# Substitutions in a minibinder against a Burkholderiales nucleotidyltransferase

The target is a nucleotidyltransferase from Burkholderiales.

Target sequence: MSLPLDVALSQCVRHASIMNDALSQIPCPLTGDQLHQASPELIRLLDQFVLRFIKLQDTLGTHVLRQFAVQVLAEPVEDSAFIDVLNLLERRGYLMVDQWALQRSTRNILTHEYPDDPLRQALALSAAQVAARQLVEWLRHIQERTKA

Starting binder: MKREDFIEEYYYKAFKLAEKFLRKYLKEEGEKIIKEAEGLSASEALEKLGFKFIKNVKSPYAVLKFFVESQKLAQ

Every structure and outcome here is a prediction, with no binding measurements behind it.

## Trial 1: serine in place of Tyr10, methionine in place of Pro60

How do these substitutions in binder helices 1 and 4 compare with the template, the best design so far (initially the starting binder)?

Result: The prediction is essentially unchanged, so the template stays. Ser10 trades packing against target Arg120 for a backbone hydrogen bond. Met60 keeps proline's contact with target Val130 and adds Arg133 and Gln134, while binder Gln71 loses its hydrogen bond to target Tyr114.

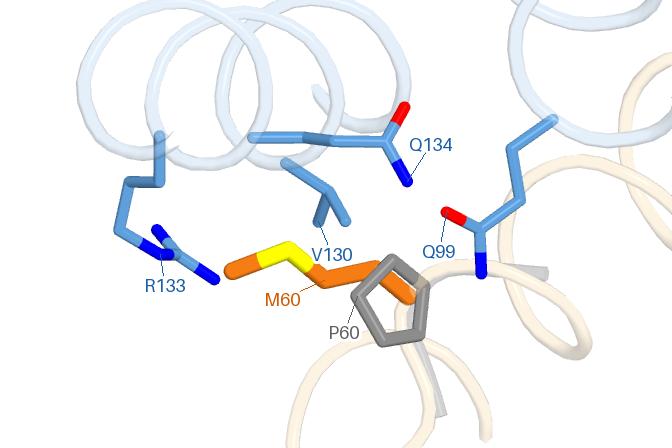
Methionine in place of Pro60 near target Val130, Arg133 and Gln134, with the old side chain gray, the new one orange and target residues blue. In every panel, a dashed line is a polar contact in that particular model; some don't hold up in repeat predictions, and the text doesn't count them.

## Trial 2: asparagine in place of Tyr11, arginine in place of Glu47

What follows from changing helices 1 and 3 together?

Result: A large predicted loss. Asn11 lacks tyrosine's hydrogen bond and packing with target Asp117, and only grazes Leu119. Arg47 removes a like-charge pairing with target Asp33 but also gives up the hydrogen bond to Gly32's backbone.

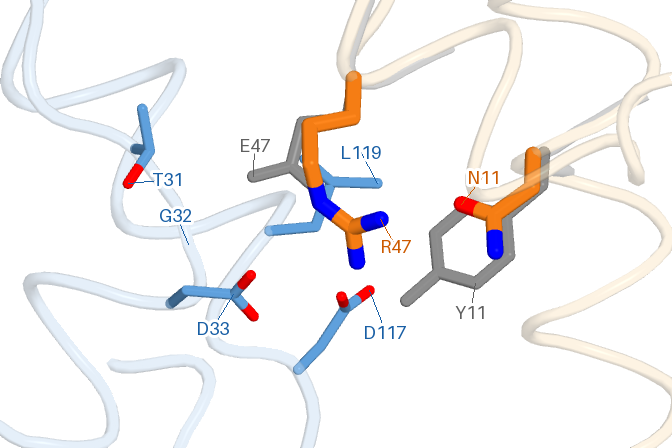
Arginine in place of Glu47 and asparagine in place of Tyr11, with target Gly32, Asp33, Asp117 and Leu119.

## Trial 3: isoleucine in place of Leu46, valine in place of Glu47

How do two β-branched residues fare in helix 3?

Result: The modelled interaction gets much weaker. Leu46 packs against target Leu119 and Leu123, whereas isoleucine merely brushes Leu119. Val47 retains Leu119, but its side chain cannot hydrogen-bond to target Gly32.

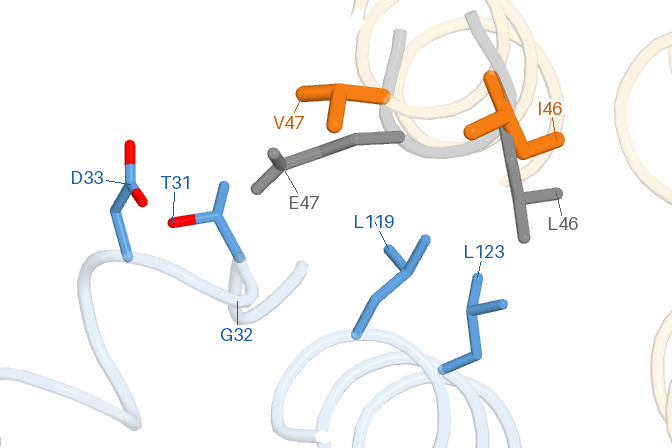
Isoleucine in place of Leu46 and valine in place of Glu47, with target Gly32, Leu119 and Leu123.

## Trial 4: threonine in place of Leu46, arginine in place of Pro60

What do polar replacements in helices 3 and 4 do?

Result: This variant comes out behind in the prediction. Arg60 reaches target Arg133 and Gln134 and forms a salt bridge with Glu137. Thr46, however, loses target Leu119 and hardly meets Leu123, suggesting that this hydrophobic patch suits leucine's reach.

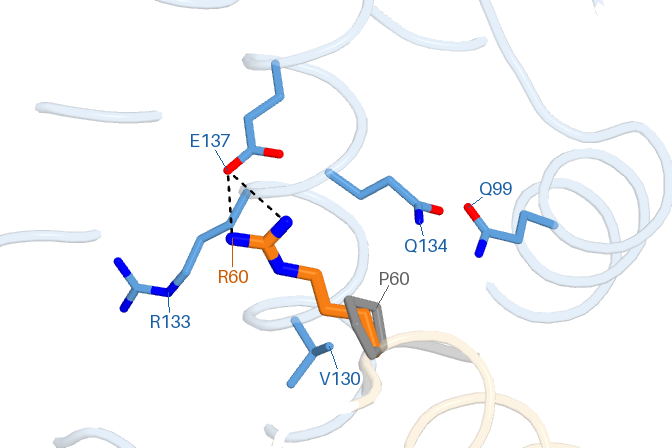
Arginine in place of Pro60, with target Val130, Arg133, Gln134 and Glu137.

## Trial 5: isoleucine in place of Tyr61, leucine in place of Val63

Does reshaping these helix 4 side chains matter?

Result: The predicted loss is large. Ile61 meets target Gln99 instead of the ring's partners, Asp98 and Leu102, while Leu63 keeps Val130. Binder Phe51 also sheds contacts, so a poorer fit may extend beyond the substituted sites.

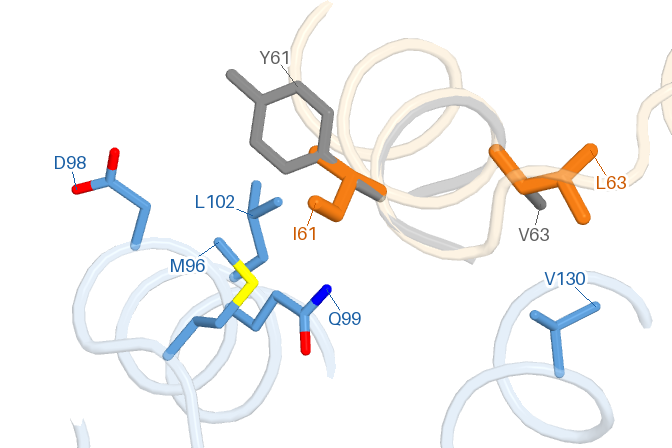
Isoleucine in place of Tyr61 and leucine in place of Val63, with target Asp98, Gln99, Leu102 and Val130.

## Trial 6: leucine in place of Phe51, lysine in place of Leu64

What happens with a smaller residue in helix 3 and a charge in helix 4?

Result: The design falls far behind in the prediction. Leu51 keeps target Pro29, Thr31 and Leu123 but loses the ring's other contacts. Lys64 hydrogen-bonds to target Gln134 and Gln99's backbone, yet leaves Ala127. Placing a charge beside target Leu102 and Ala131 may be costly.

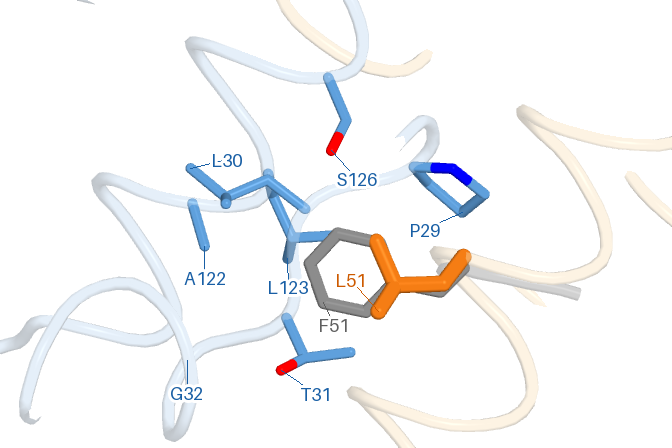
Leucine in place of Phe51, with target Pro29, Thr31 and Leu123.

## Trial 7: histidine in place of Tyr11, aspartate in place of Val68

How does this pair in helices 1 and 4 perform?

Result: It brings a large predicted loss. His11 loses the hydrogen bond to target Asp117 and the packing on Leu119. Asp68 turns valine's packing on target Ser105 into a hydrogen bond, but sets a charge against nonpolar Leu102.

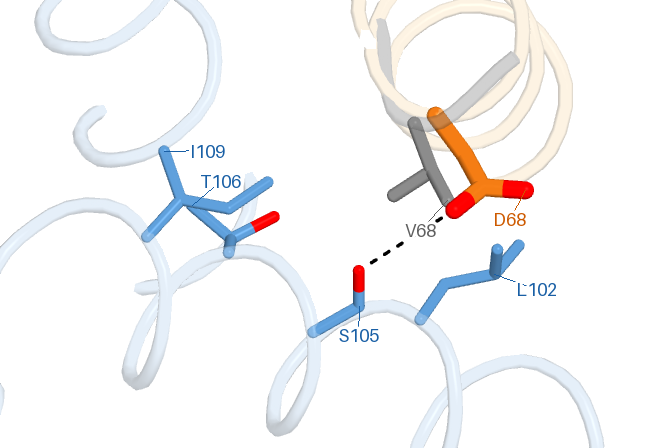
Aspartate in place of Val68, with target Leu102 and Ser105.

## Trial 8: glutamine in place of Tyr11, asparagine in place of Lys65

What is the effect of amides in helices 1 and 4?

Result: The modelled interaction becomes far weaker. Gln11 makes no lasting target contact, and binder Leu46 loses target Leu123. Position 65 only skims target Leu102 before and after, making the missing tyrosine the likelier cause.

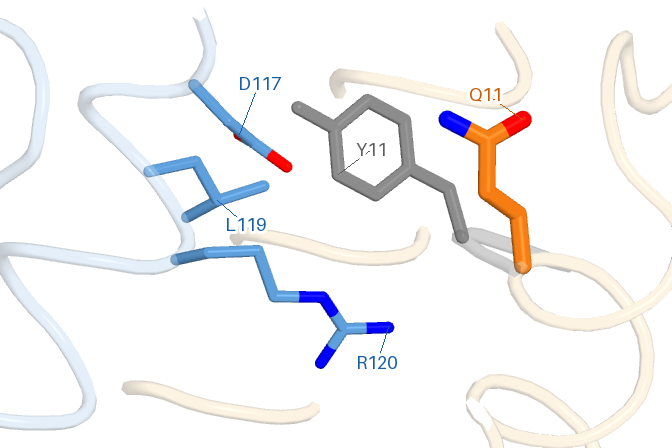
Glutamine in place of Tyr11, with target Asp117 and Leu119.

## Trial 9: histidine in place of Arg3, glutamate in place of Tyr10

What does making helix 1 more negative do?

Result: A large loss is predicted, and the binder adopts a different pose. Arg3's salt bridge with target Asp116 and Tyr10's packing on target Arg120 both disappear. Neither replacement holds a steady contact.

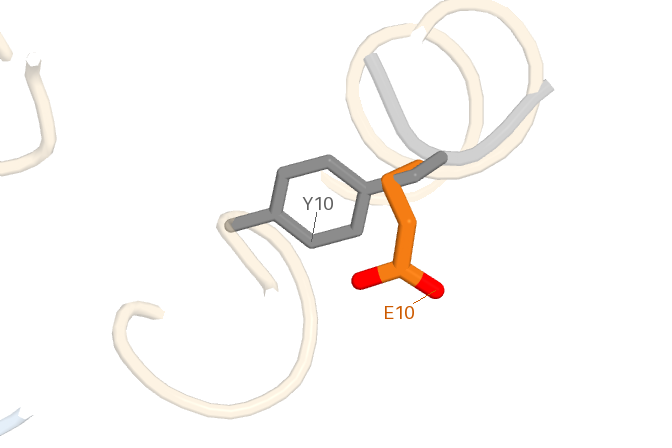
Glutamate in place of Tyr10, with the old binder laid onto the new pose and no target residue close enough to draw.

## Trial 10: aspartate in place of Ser43, arginine in place of Phe51

How does helix 3 respond to two new charges?

Result: The prediction stays about level, and the template stands. Asp43, like serine, scarcely reaches target Leu119. Arg51 keeps only target Pro29 and Thr31, suggesting that the phenyl ring's broad packing is dispensable.

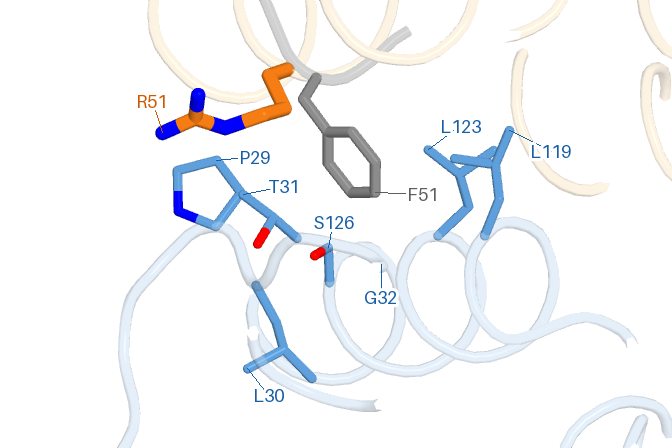
Arginine in place of Phe51, with target Pro29, Thr31 and Leu123.

## Trial 11: leucine in place of Glu69, glutamate in place of Gln71

What comes of moving a negative charge along helix 4?

Result: A predicted gain, and both substitutions enter the template. Glu71 keeps glutamine's packing on target Ile109 and hydrogen bond to Tyr114, while the hydrogen bond to Arg120 becomes a salt bridge. That charge pairing is a plausible cause, though Leu69, which has no steady target contact, could contribute indirectly.

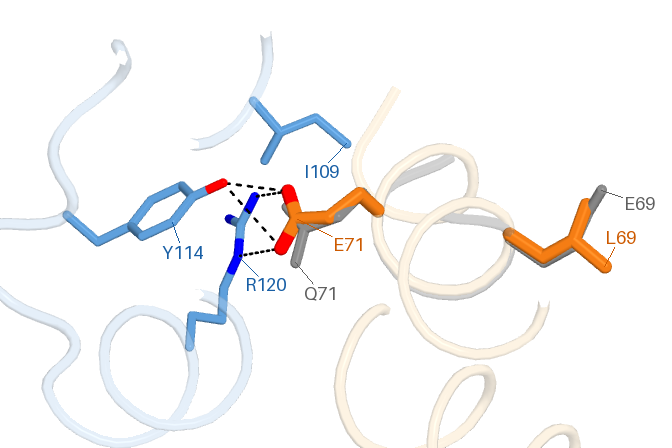
Glutamate in place of Gln71 and leucine in place of Glu69, with target Ile109, Tyr114 and Arg120.

## Trial 12: arginine in place of Tyr11, alanine in place of Val68

How do these helix 1 and 4 substitutions compare with the new template?

Result: The modelled interaction gets weaker. Arg11 forms a salt bridge with target Asp117 and retains Leu119, but little Ala68 largely loses valine's packing on target Leu102 and Ser105. The salt bridge may not repay the missing bulk at either position.

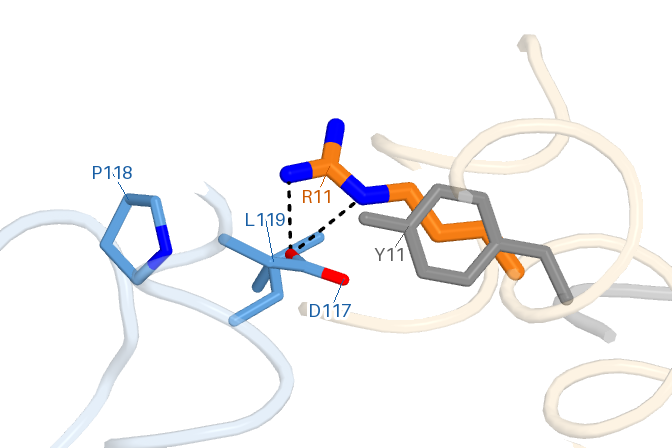
Arginine in place of Tyr11, with target Asp117 and Leu119.

## Trial 13: leucine in place of Tyr11, lysine in place of Phe67

What follows from replacing aromatics in helices 1 and 4?

Result: The predicted loss is large, and no reliable pose emerges. In the template, Phe67 lies against target Thr106, Ile109, Leu123, Ala124 and Ala127, a largely nonpolar surface probably ill suited to lysine. Leucine also lacks Tyr11's hydrogen-bonding hydroxyl.

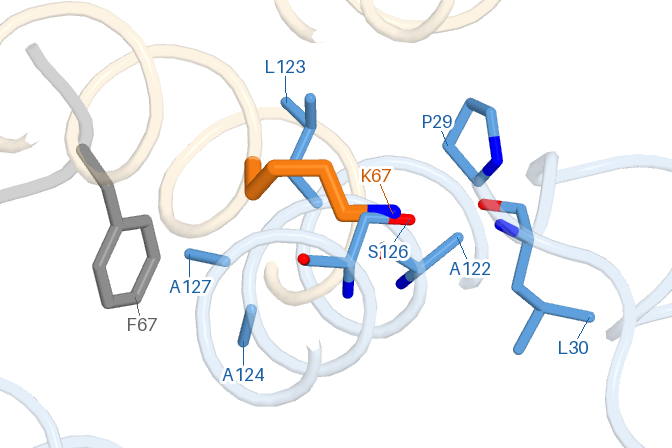
Lysine in place of Phe67, laid onto the earlier design's pose, with target Leu123, Ala124 and Ala127.

## Trial 14: tryptophan in place of Tyr10, glycine in place of Ala74

What about a larger ring in helix 1 and a smaller residue in helix 4?

Result: No real change is predicted, and neither substitution is kept. Trp10 packs on target Arg120 as tyrosine does, while Gly74 gives up only a glancing contact with that arginine.

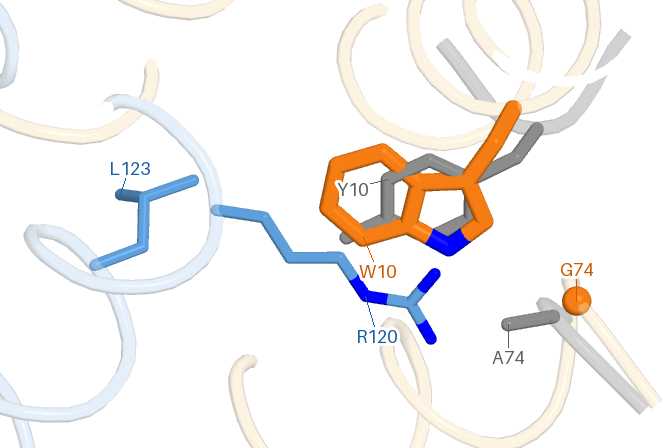
Tryptophan in place of Tyr10 and glycine in place of Ala74, with target Arg120 and Leu123.

## Trial 15: asparagine in place of Tyr10, alanine in place of Ile54

How does trimming side chains in helices 1 and 3 turn out?

Result: The variant comes out behind in the prediction. Asn10 leaves target Arg120, Ala54 leaves target Ser126, and binder Leu46 loses target Leu119 and Leu123. Since the earlier Ser10 variant held level, the shortening at 54 may matter more.

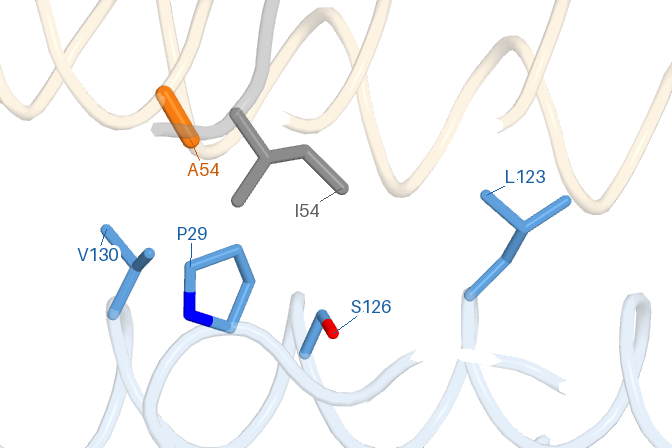
Alanine in place of Ile54, with target Pro29 and Ser126.

## Trial 16: asparagine in place of Ile54, tyrosine in place of Leu64

What happens when these aliphatic residues in helices 3 and 4 change?

Result: A large predicted loss, with no dependable pose. Tyrosine may be too bulky for Leu64's seat among target Leu102, Ala127 and Ala131, and asparagine may poorly reproduce Ile54's packing on target Ser126.

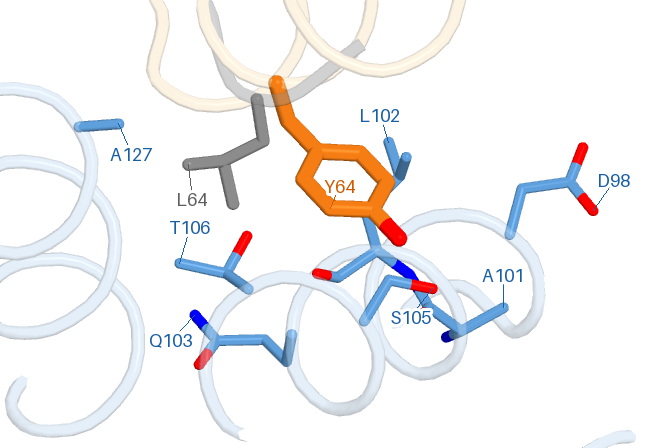
Tyrosine in place of Leu64, laid onto the earlier design's pose, with target Leu102 and Ala127.

## Trial 17: methionine in place of Phe67, serine in place of Glu71

How do substitutions one turn apart in helix 4 fare?

Result: The modelled interaction weakens. Met67 preserves the ring's contacts except target Leu123. Ser71 still meets target Ile109 but loses both the Tyr114 hydrogen bond and the Arg120 salt bridge, probably being too short and lacking charge.

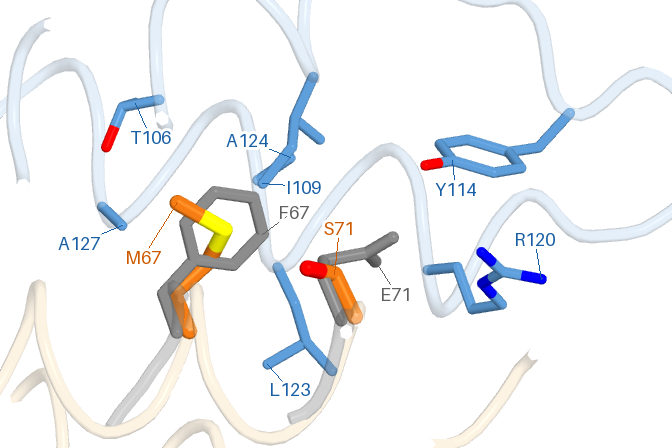
Methionine in place of Phe67 and serine in place of Glu71, with target Ile109, Tyr114, Arg120 and Leu123.

## Trial 18: aspartate in place of Val63, isoleucine in place of Phe67

What does this other pair in helix 4 do?

Result: The design drops far behind in the prediction, and its placement is uncertain. Asp63 would put a charge where valine meets target Val130, and isoleucine may fail to span Phe67's site.

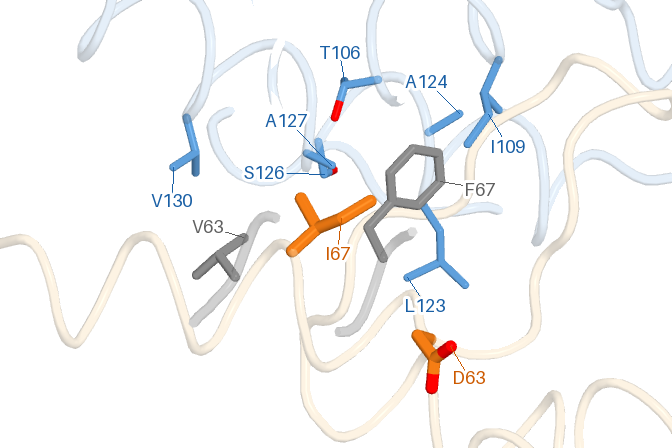
Aspartate in place of Val63 and isoleucine in place of Phe67, laid onto the earlier design's pose, with target Ile109, Ala127 and Val130.

## Trial 19: lysine in place of Ile7, asparagine in place of Phe51

What is the effect of these polar residues in helices 1 and 3?

Result: The modelled interaction gets stronger, and both substitutions are kept. Ile7 has no steady contact, whereas Lys7 hydrogen-bonds to target Asp116's backbone and packs on Asp117, plausibly suiting that acidic loop. Asn51 retains only target Pro29, while binder Glu47 gains target Thr31 and is no longer close to like-charged Asp33. The two substitutions' shares cannot be separated.

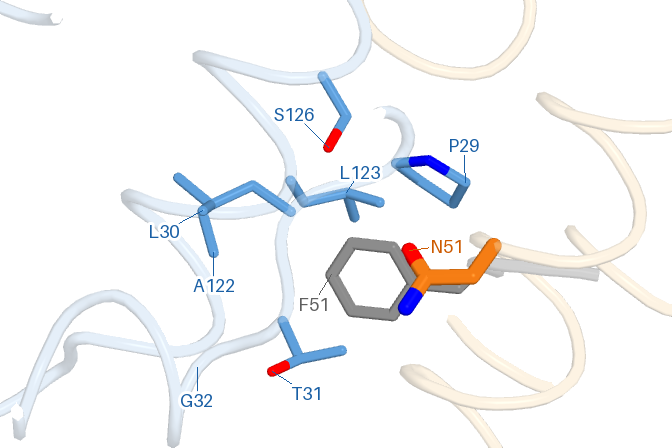
Asparagine in place of Phe51, with target Pro29, Thr31 and Leu123.

## What the target wants from a binder

The best design overall carries Lys7, Asn51, Leu69 and Glu71. It comes out ahead of the starting binder in the prediction, with a confidently modelled interface.

Final binder: MKREDFKEEYYYKAFKLAEKFLRKYLKEEGEKIIKEAEGLSASEALEKLGNKFIKNVKSPYAVLKFFVLSEKLAQ

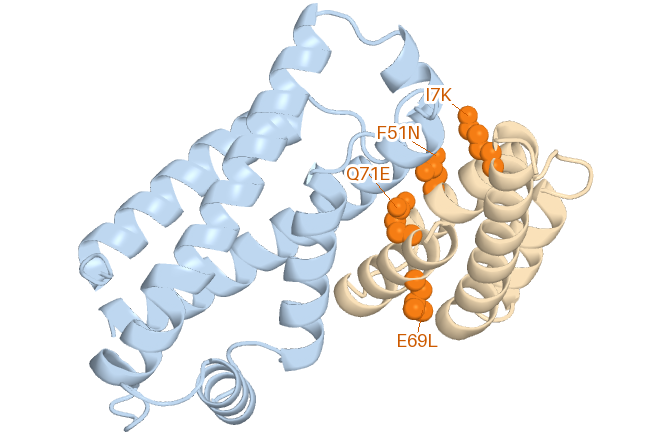
The final complex, with the target pale blue, the binder pale orange and side chains that differ from the start as orange spheres.

Because substitutions come in pairs, preferences at single positions are inferences. The predictions favor a nonpolar face on binder helix 4: Phe67 against target Ile109, Ala124 and Ala127, Leu64 and Val68 against target Leu102, and Val63 against target Val130, with aromatic Tyr61 alongside. In helix 3, they favor Leu46 on target Leu119 and Ile54 on target Ser126.

Around that core, they favor matched polar groups: binder Glu71 for target Arg120 and Tyr114, binder Tyr11 and Lys7 for the target's Asp116–Asp117 loop, and binder Glu47 for target Gly32's backbone. Binder position 51 accepts polar residues, and positions 10 and 60 allow some variation.

The predictions argue against charges at binder positions 63, 64, 67 and 68, shortening Leu46 or Ile54, and replacing Tyr11. Extra contacts alone do not ensure a predicted gain.